Engineer: The target is 4a-hydroxytetrahydrobiopterin dehydratase from Candidatus Amesbacteria, possibly just one domain of it: MVDDWKPEKGKLVRELILEDFDAAVKLVNRIAVIAGELDHHPDIRIYDYKKLRIELYSHKEKRVTEKDWELAQRIEELLQFNGGQVKA

The starting nanobody, numbered sequentially along its chain, is: QVQLVESGGALVQPGGSLRLSCAASGFTIKNGLKRWYRQAPGKEREWVAGMTSSGGFTSYEDSVKGRFTISRDDARNTVYLQMNSLKPEDTAVYYCNVFSRGNYWGQGTQVTVSS

Predicted complex (target, then binder):
Amino acid sequence: MVDDWKPEKGKLVRELILEDFDAAVKLVNRIAVIAGELDHHPDIRIYDYKKLRIELYSHKEKRVTEKDWELAQRIEELLQFNGGQVKA
Amino acid sequence: QVQLVESGGALVQPGGSLRLSCAASGFTIKNGLKRWYRQAPGKEREWVAGMTSSGGFTSYEDSVKGRFTISRDDARNTVYLQMNSLKPEDTAVYYCNVFSRGNYWGQGTQVTVSS
Repeated sequence: MVDDWKPEKGKLVRELILEDFDAAVKLVNRIAVIAGELDHHPDIRIYDYKKLRIELYSHKEKRVTEKDWELAQRIEELLQFNGGQVKA
Repeated sequence: QVQLVESGGALVQPGGSLRLSCAASGFTIKNGLKRWYRQAPGKEREWVAGMTSSGGFTSYEDSVKGRFTISRDDARNTVYLQMNSLKPEDTAVYYCNVFSRGNYWGQGTQVTVSS
């Protein structure tokens, strides 16, 4: 089973372990570009040195909406395009 | 060759039910993000439902919540949309979308709800 996004309190959540802190920051910066293009922004947390948590949710609608699914797809494209060096 | 094919669209009366199928070939849906969209004549395509790769999380557009259910059968490599309590406003061409190492769309299936 490959489950890239998991439910948590009604949100879509992606947990990643990167090579190091610099890799996590670089990925966050690429996600920020996508979020700006979509005018829809995730919650992002870098923690424990190289772990990255991404939460998708639409606060106005109080649920996961089309914009969240679109953002999830764009993030997955980014992860696949960069060689797939991502661990859950 | 990669393909998504929707089926199950029909003419039904208000209050009726339909189940749409979206069969994938040339790739597996198990690891893909799965979504249904619809487009009524003269309107933009709108999102209807989404499901994570595991099927553990689903969400729906407000107007269909409680009436429509997205599901999948990994063994048959197929995504479904169960549509209950159909209304004339649900009349549209329904499209299946799966993102799994590529972004795949079906050709659509027509659902018409009319007395």

Analyst: All structures and changes in binding discussed here are computed predictions, with none measured at the bench.

Engineer: What does F57Y do in the nanobody's CDR2?

Analyst: It is predicted to be harmful. F57 nestles among the target's P7, G10, L12, V64 and W69, whereas the tyrosine mutant has no reliable binding pose. That largely nonpolar pocket may fit phenylalanine too closely to accept an added hydroxyl. The starting design remains the current lead.

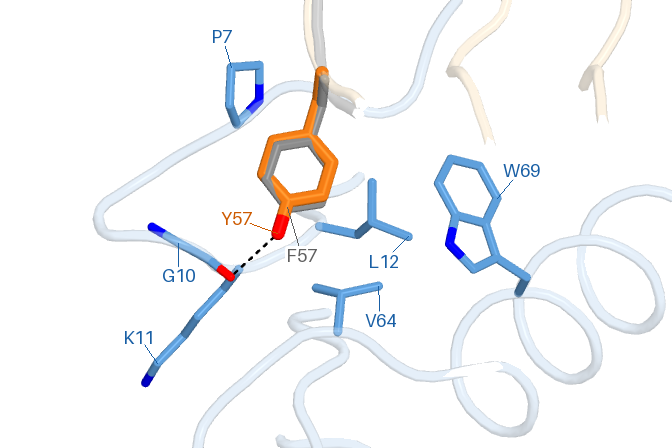
F57Y near target P7, G10, L12, V64 and W69, with the old side chain gray, the new one orange and target residues blue. Dashes in these pictures mark polar contacts in a single prediction; some don't hold up in repeat predictions, and the text doesn't count them.

Engineer: What about K30L in CDR1?

Analyst: The prediction is harmless, with essentially no change. Neither lysine nor leucine makes lasting contact with the target, which probably explains the indifference. The binder's S53 gains a contact with target D4, to no evident benefit, and K30 stays.

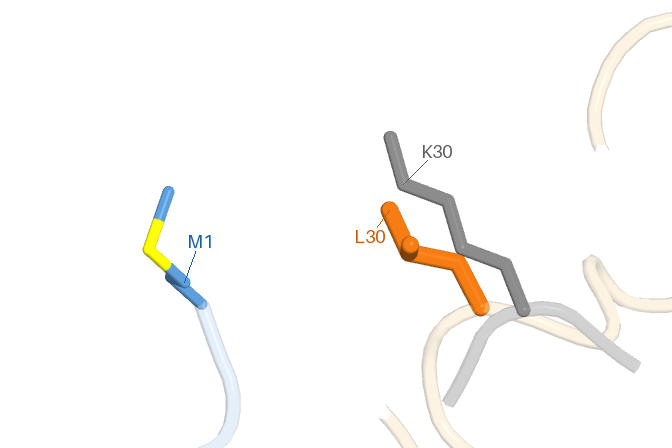
K30L with target M1.

Engineer: And N31H/S59I, in CDR1 and CDR2?

Analyst: That pair is predicted to be harmful, and we keep the current lead. N31 has no stable contact, but S59 rests against target V64 and hydrogen-bonds to W69. Isoleucine's side chain cannot make that bond. This may be why the mutant finds no convincing pose, though N31H could contribute.

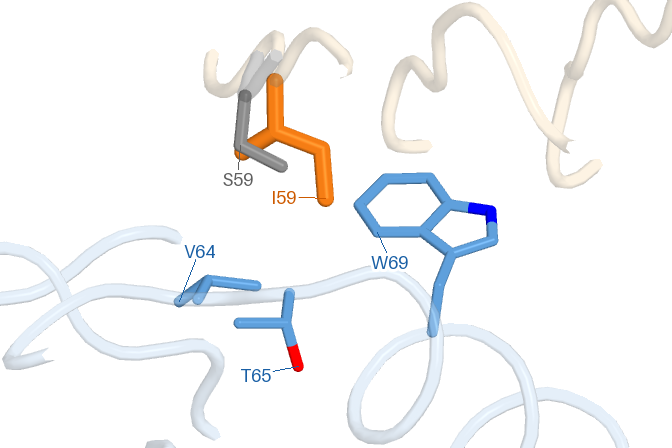
S59I beside target V64, T65 and W69.

Engineer: How does R101G fare in CDR3?

Analyst: It is predicted to be helpful and becomes the current lead. Arginine only grazes Q80 on the target's helix, while glycine hydrogen-bonds to it through the backbone. The binder's F99 loses its own Q80 contact. Removing a long side chain and adding flexibility may let the loop settle better.

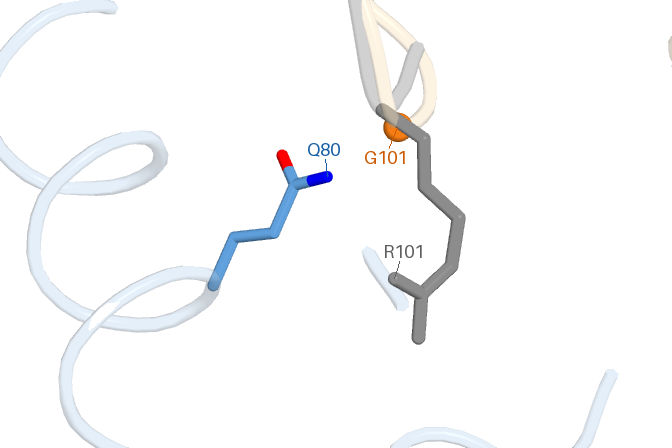
R101G beside target Q80.

Engineer: With G101 in place, what comes of T52G/F57W/G102L?

Analyst: A harmful result is predicted, so none is kept. T52 lies against target W5 and W69, F57 fills its pocket, and G102 brushes target Q80. The mutant cannot be placed with confidence. Glycine could leave a gap and tryptophan could crowd the pocket, but the three effects are inseparable.

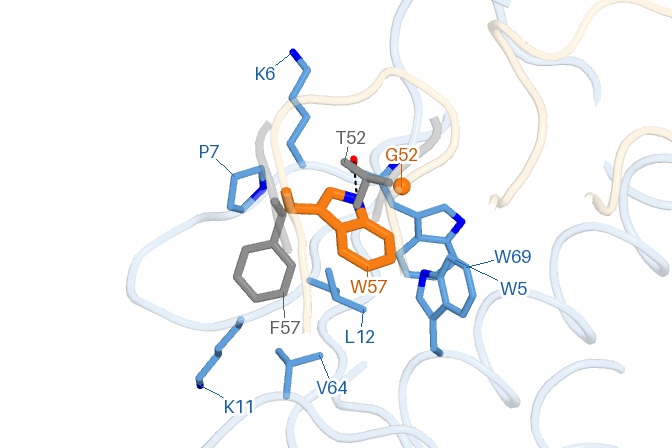
T52G and F57W among target W5, K6, P7, L12, V64 and W69.

Engineer: What happens with G56L/S59I/F99V?

Analyst: This mutant is predicted to be very harmful and is dropped. G56 only skims target P7, S59 has its bond to W69, and F99 in CDR3 spreads across the target's helical Q73, E76 and E77. No trustworthy pose survives. Losing both a hydroxyl and a broad ring is a plausible cause, although no replacement is isolated.

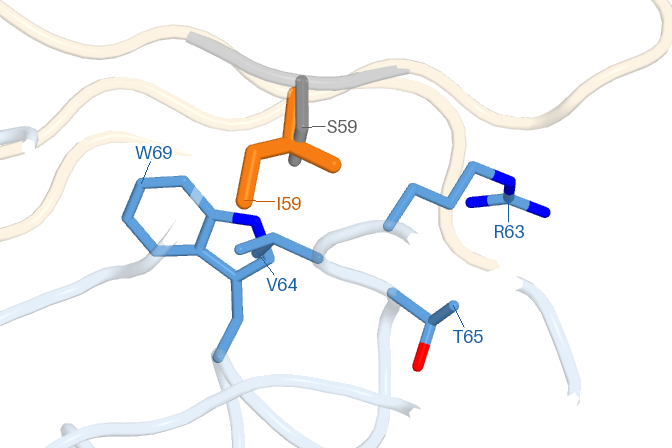
S59I overlaid on the earlier design's pose, near target R63, V64, T65 and W69.

Engineer: What about L33I/S53G/G101R, one replacement in each CDR?

Analyst: Together they are predicted to be harmful, leaving the current lead unchanged. L33 sits against target A72 and Q73, and S53 lightly meets D3 and D4. The mutant's placement is uncertain. Restoring arginine undoes the helpful change that gave a backbone bond to target Q80, which may explain part of the loss.

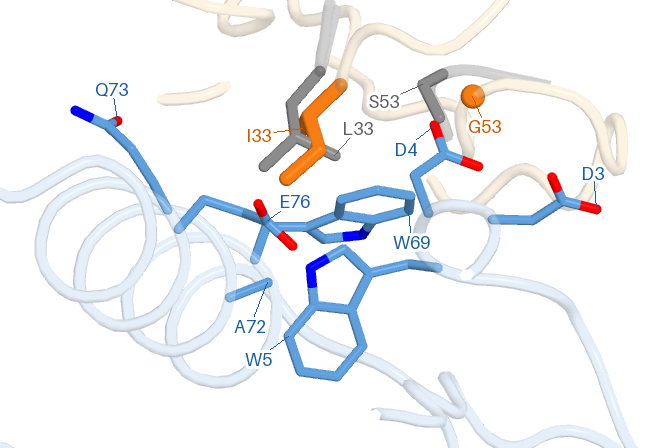
L33I and S53G near target D3, D4, W5, W69, A72 and Q73.

Engineer: How does G55E/T58A/N103D come out?

Analyst: It is predicted to be helpful, and all three enter the current lead. In CDR2, E55 reaches target P7 where glycine had no lasting contact, while position 58 stays uninvolved. In CDR3, a glancing touch from N103 becomes a hydrogen bond from D103 to target Q73, whose amide can donate to a carboxylate. The binder's S59 also gains a bond to the backbone of target V64. The credit belongs to the set.

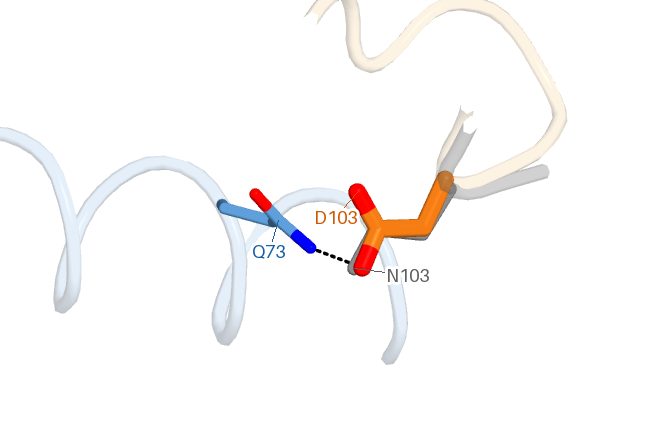
N103D beside target Q73.

Engineer: From there, what does M51V/T52Y do in CDR2?

Analyst: The prediction is strongly harmful, so both are discarded. M51 hardly meets target W69, while T52 fits against W5 and W69. The mutant has no dependable pose. Tyrosine may be too bulky there, or valine may alter the loop's support.

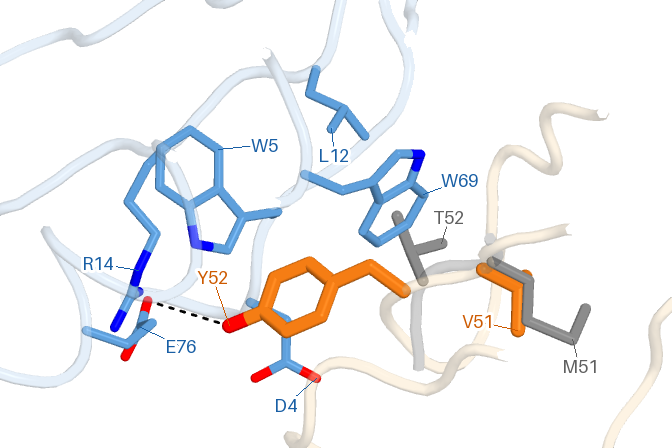
M51V and T52Y near target D4, W5, L12 and W69.

Engineer: And F99K alone?

Analyst: It is predicted to be very harmful, and F99 stays. In the current lead, the ring covers target Q73, E76, E77 and Q80. Lysine might seem a good partner for those glutamates, yet it yields no credible pose. This stretch of helix seems to favor a flat, nonpolar face against its side chains over an opposite charge.

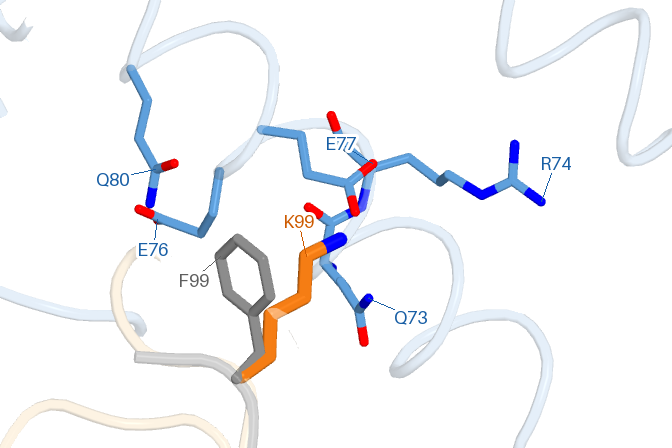
F99K overlaid on the earlier design's pose, near target Q73, E76, E77 and Q80.

Engineer: What do we get from L33I/F99Y?

Analyst: The pair is predicted to be harmful and is not adopted. I33 retains leucine's contacts with target W5, A72 and Q73 and adds W69. Y99 still covers Q73, E76 and E77, and now hydrogen-bonds to Q80. Meanwhile the binder's R35 stops packing against target W69. That loss may matter, but the contacts do not clearly explain the decline.

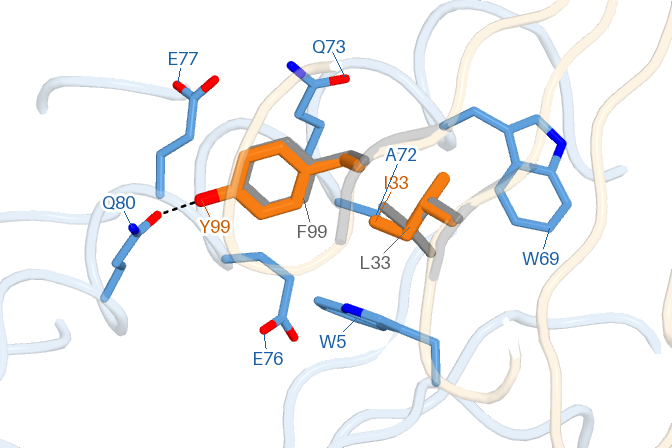
L33I and F99Y near target W5, W69, A72, Q73, E76, E77 and Q80.

Engineer: How about R35L/F57M/F99L?

Analyst: Those are predicted to be severely harmful, so the current lead stands. R35 in CDR1 leans on target W69 and hydrogen-bonds to Q73, while the two phenylalanines occupy the pocket and the helix face. The mutant has no well-defined pose. All three new side chains are hydrophobic, but that apparently cannot replace two rings and a hydrogen bond donor.

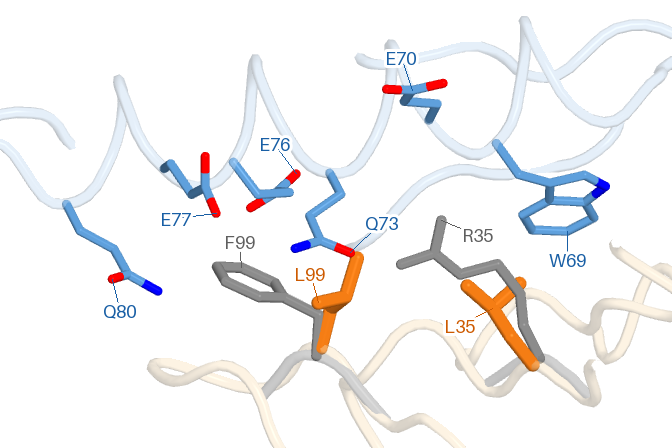
R35L and F99L overlaid on the earlier design's pose, near target W69, Q73, E76, E77 and Q80.

Engineer: What does T52K/S53Y/F57W do to CDR2?

Analyst: A very harmful effect is predicted, and none carries forward. S53 now hydrogen-bonds to target D4 through both backbone and side chain, T52 meets W5 and W69, and F57 holds the pocket. Enlarging all three leaves the binding pose unresolved, perhaps through crowding or a lysine charge in nonpolar surroundings.

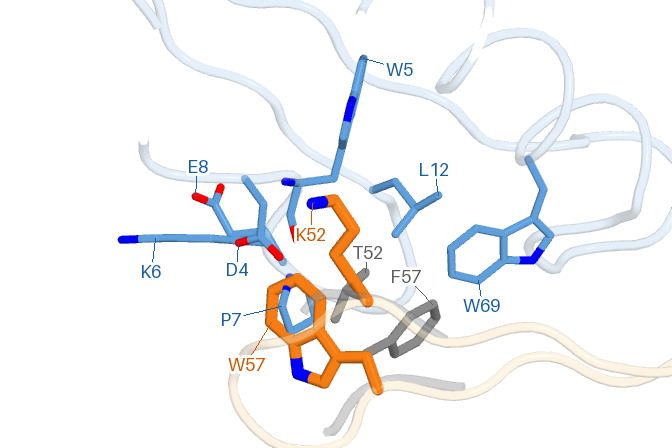
T52K and F57W overlaid on the earlier design's pose, near target D4, W5, P7, L12 and W69.

Engineer: And G101R/D103T in CDR3?

Analyst: That is predicted to be highly harmful, so G101 and D103 remain. G101 only brushes target Q80 in the current lead, while D103 bonds to Q73. No reliable pose emerges for the mutant. Arginine may again hinder the loop, and the shorter threonine may fail to reach Q73.

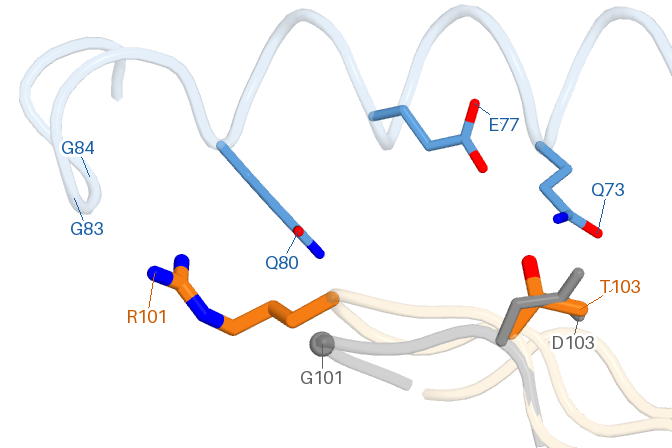
G101R and D103T overlaid on the earlier design's pose, near target Q73, E77 and Q80.

Engineer: What about F57I by itself?

Analyst: It is predicted to be very harmful, and we retain F57. Isoleucine keeps the contacts with target P7, G10 and L12 but loses V64 and W69. The binder's S59 also loses its bond to the V64 backbone. Phenylalanine seems to span both sides of a pocket that the smaller, branched side chain only partly fills.

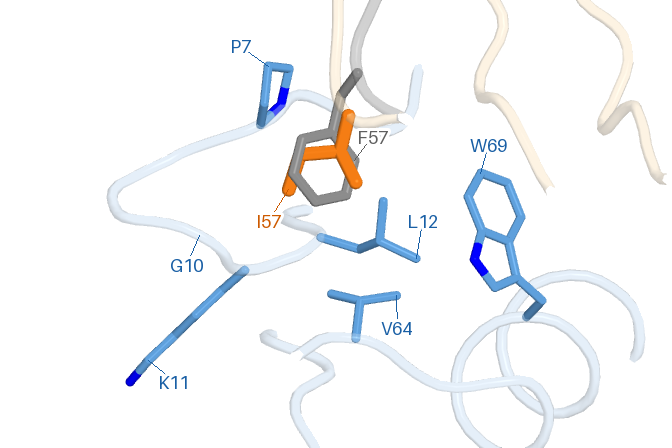
F57I among target P7, G10, L12, V64 and W69.

Engineer: How does R35L/D103Y fare?

Analyst: The pair is predicted to be strongly harmful and is set aside. R35 and D103 both hydrogen-bond to target Q73, and R35 also lies against W69. The mutant cannot be positioned reliably, possibly because it replaces both of those Q73 partners at once.

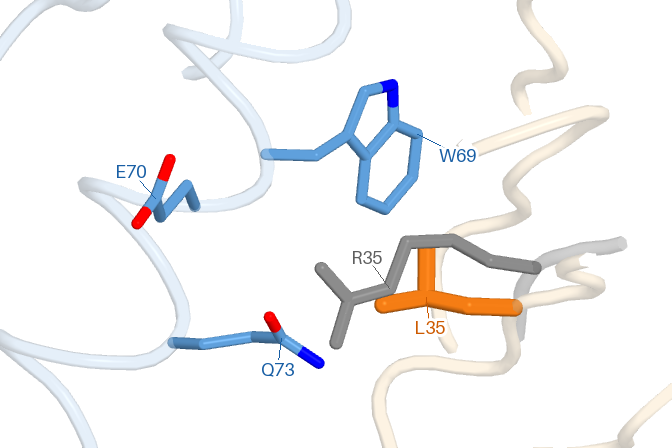
R35L near target W69, E70 and Q73.

Engineer: What comes of T52I/S54E in CDR2?

Analyst: It is predicted to be very helpful and becomes the current lead. Position 52 keeps target W69 and trades W5 for K6 and L12. E54 gives up serine's hydrogen bonds to target D4 and lies against K6 and P7, while S53 also loses a bond to D4. Isoleucine is branched like threonine but nonpolar, which may suit L12 and W69. Glutamate may benefit from K6's charge, although no salt bridge is modelled. Neither replacement can take the credit alone.

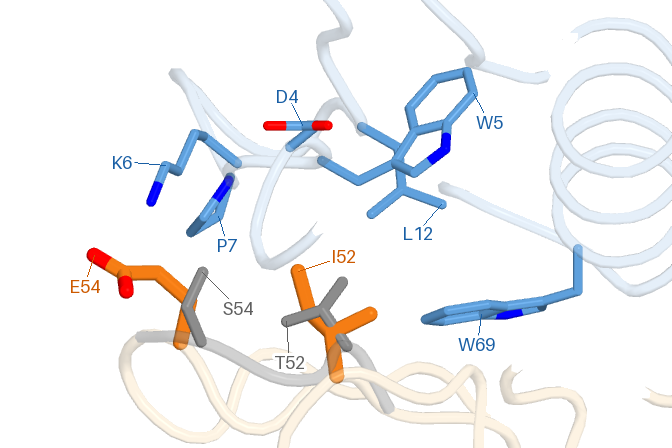
T52I and S54E among target D4, W5, K6, P7, L12 and W69.

Engineer: Which design is best overall?

Analyst: The one carrying T52I/S54E/G55E/T58A/R101G/N103D. It is predicted to bind far better than the start, with a confidently modelled interface, and its sequence is: QVQLVESGGALVQPGGSLRLSCAASGFTIKNGLKRWYRQAPGKEREWVAGMISEEGFASYEDSVKGRFTISRDDARNTVYLQMNSLKPEDTAVYYCNVFSGGDYWGQGTQVTVSS

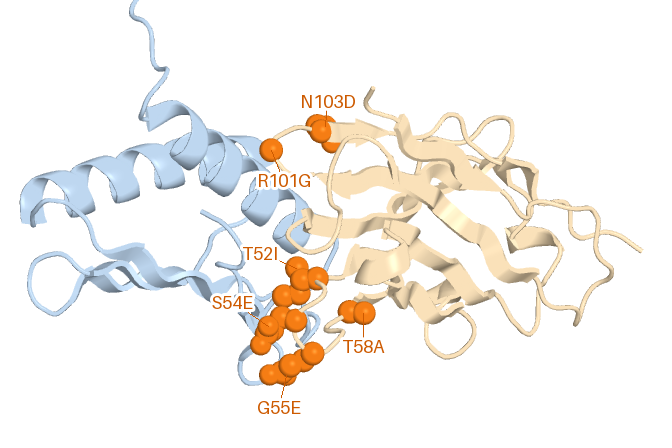
The final complex, with the target pale blue, the binder pale orange and side chains that differ from the start as orange spheres.

Engineer: So what does this target want from a binder?

Analyst: The predictions favor surrounding target W69 with the binder's L33, R35, W47, I52, F57 and S59. Phenylalanine suits both the pocket at binder position 57 and the helix face at 99. Small S59 supplies hydrogen bonds to target W69 and V64, while R35 and D103 bond to target Q73. In the framework, Y60 and D62 hold target R63 through a backbone hydrogen bond and a salt bridge, though neither was varied.

They also favor a medium, nonpolar side chain at binder position 52, glutamates at 54 and 55 beside the target's K6 and P7 strand, and glycine at 101. Only the glycine's benefit is shown in isolation.

The predictions argue against tyrosine or isoleucine at 57, lysine at 99 and arginine at 101. On the weaker evidence of combined replacements, they also disfavor bulky side chains at 52 and swapping the hydrogen-bonding R35, S59 or D103 for more hydrophobic residues.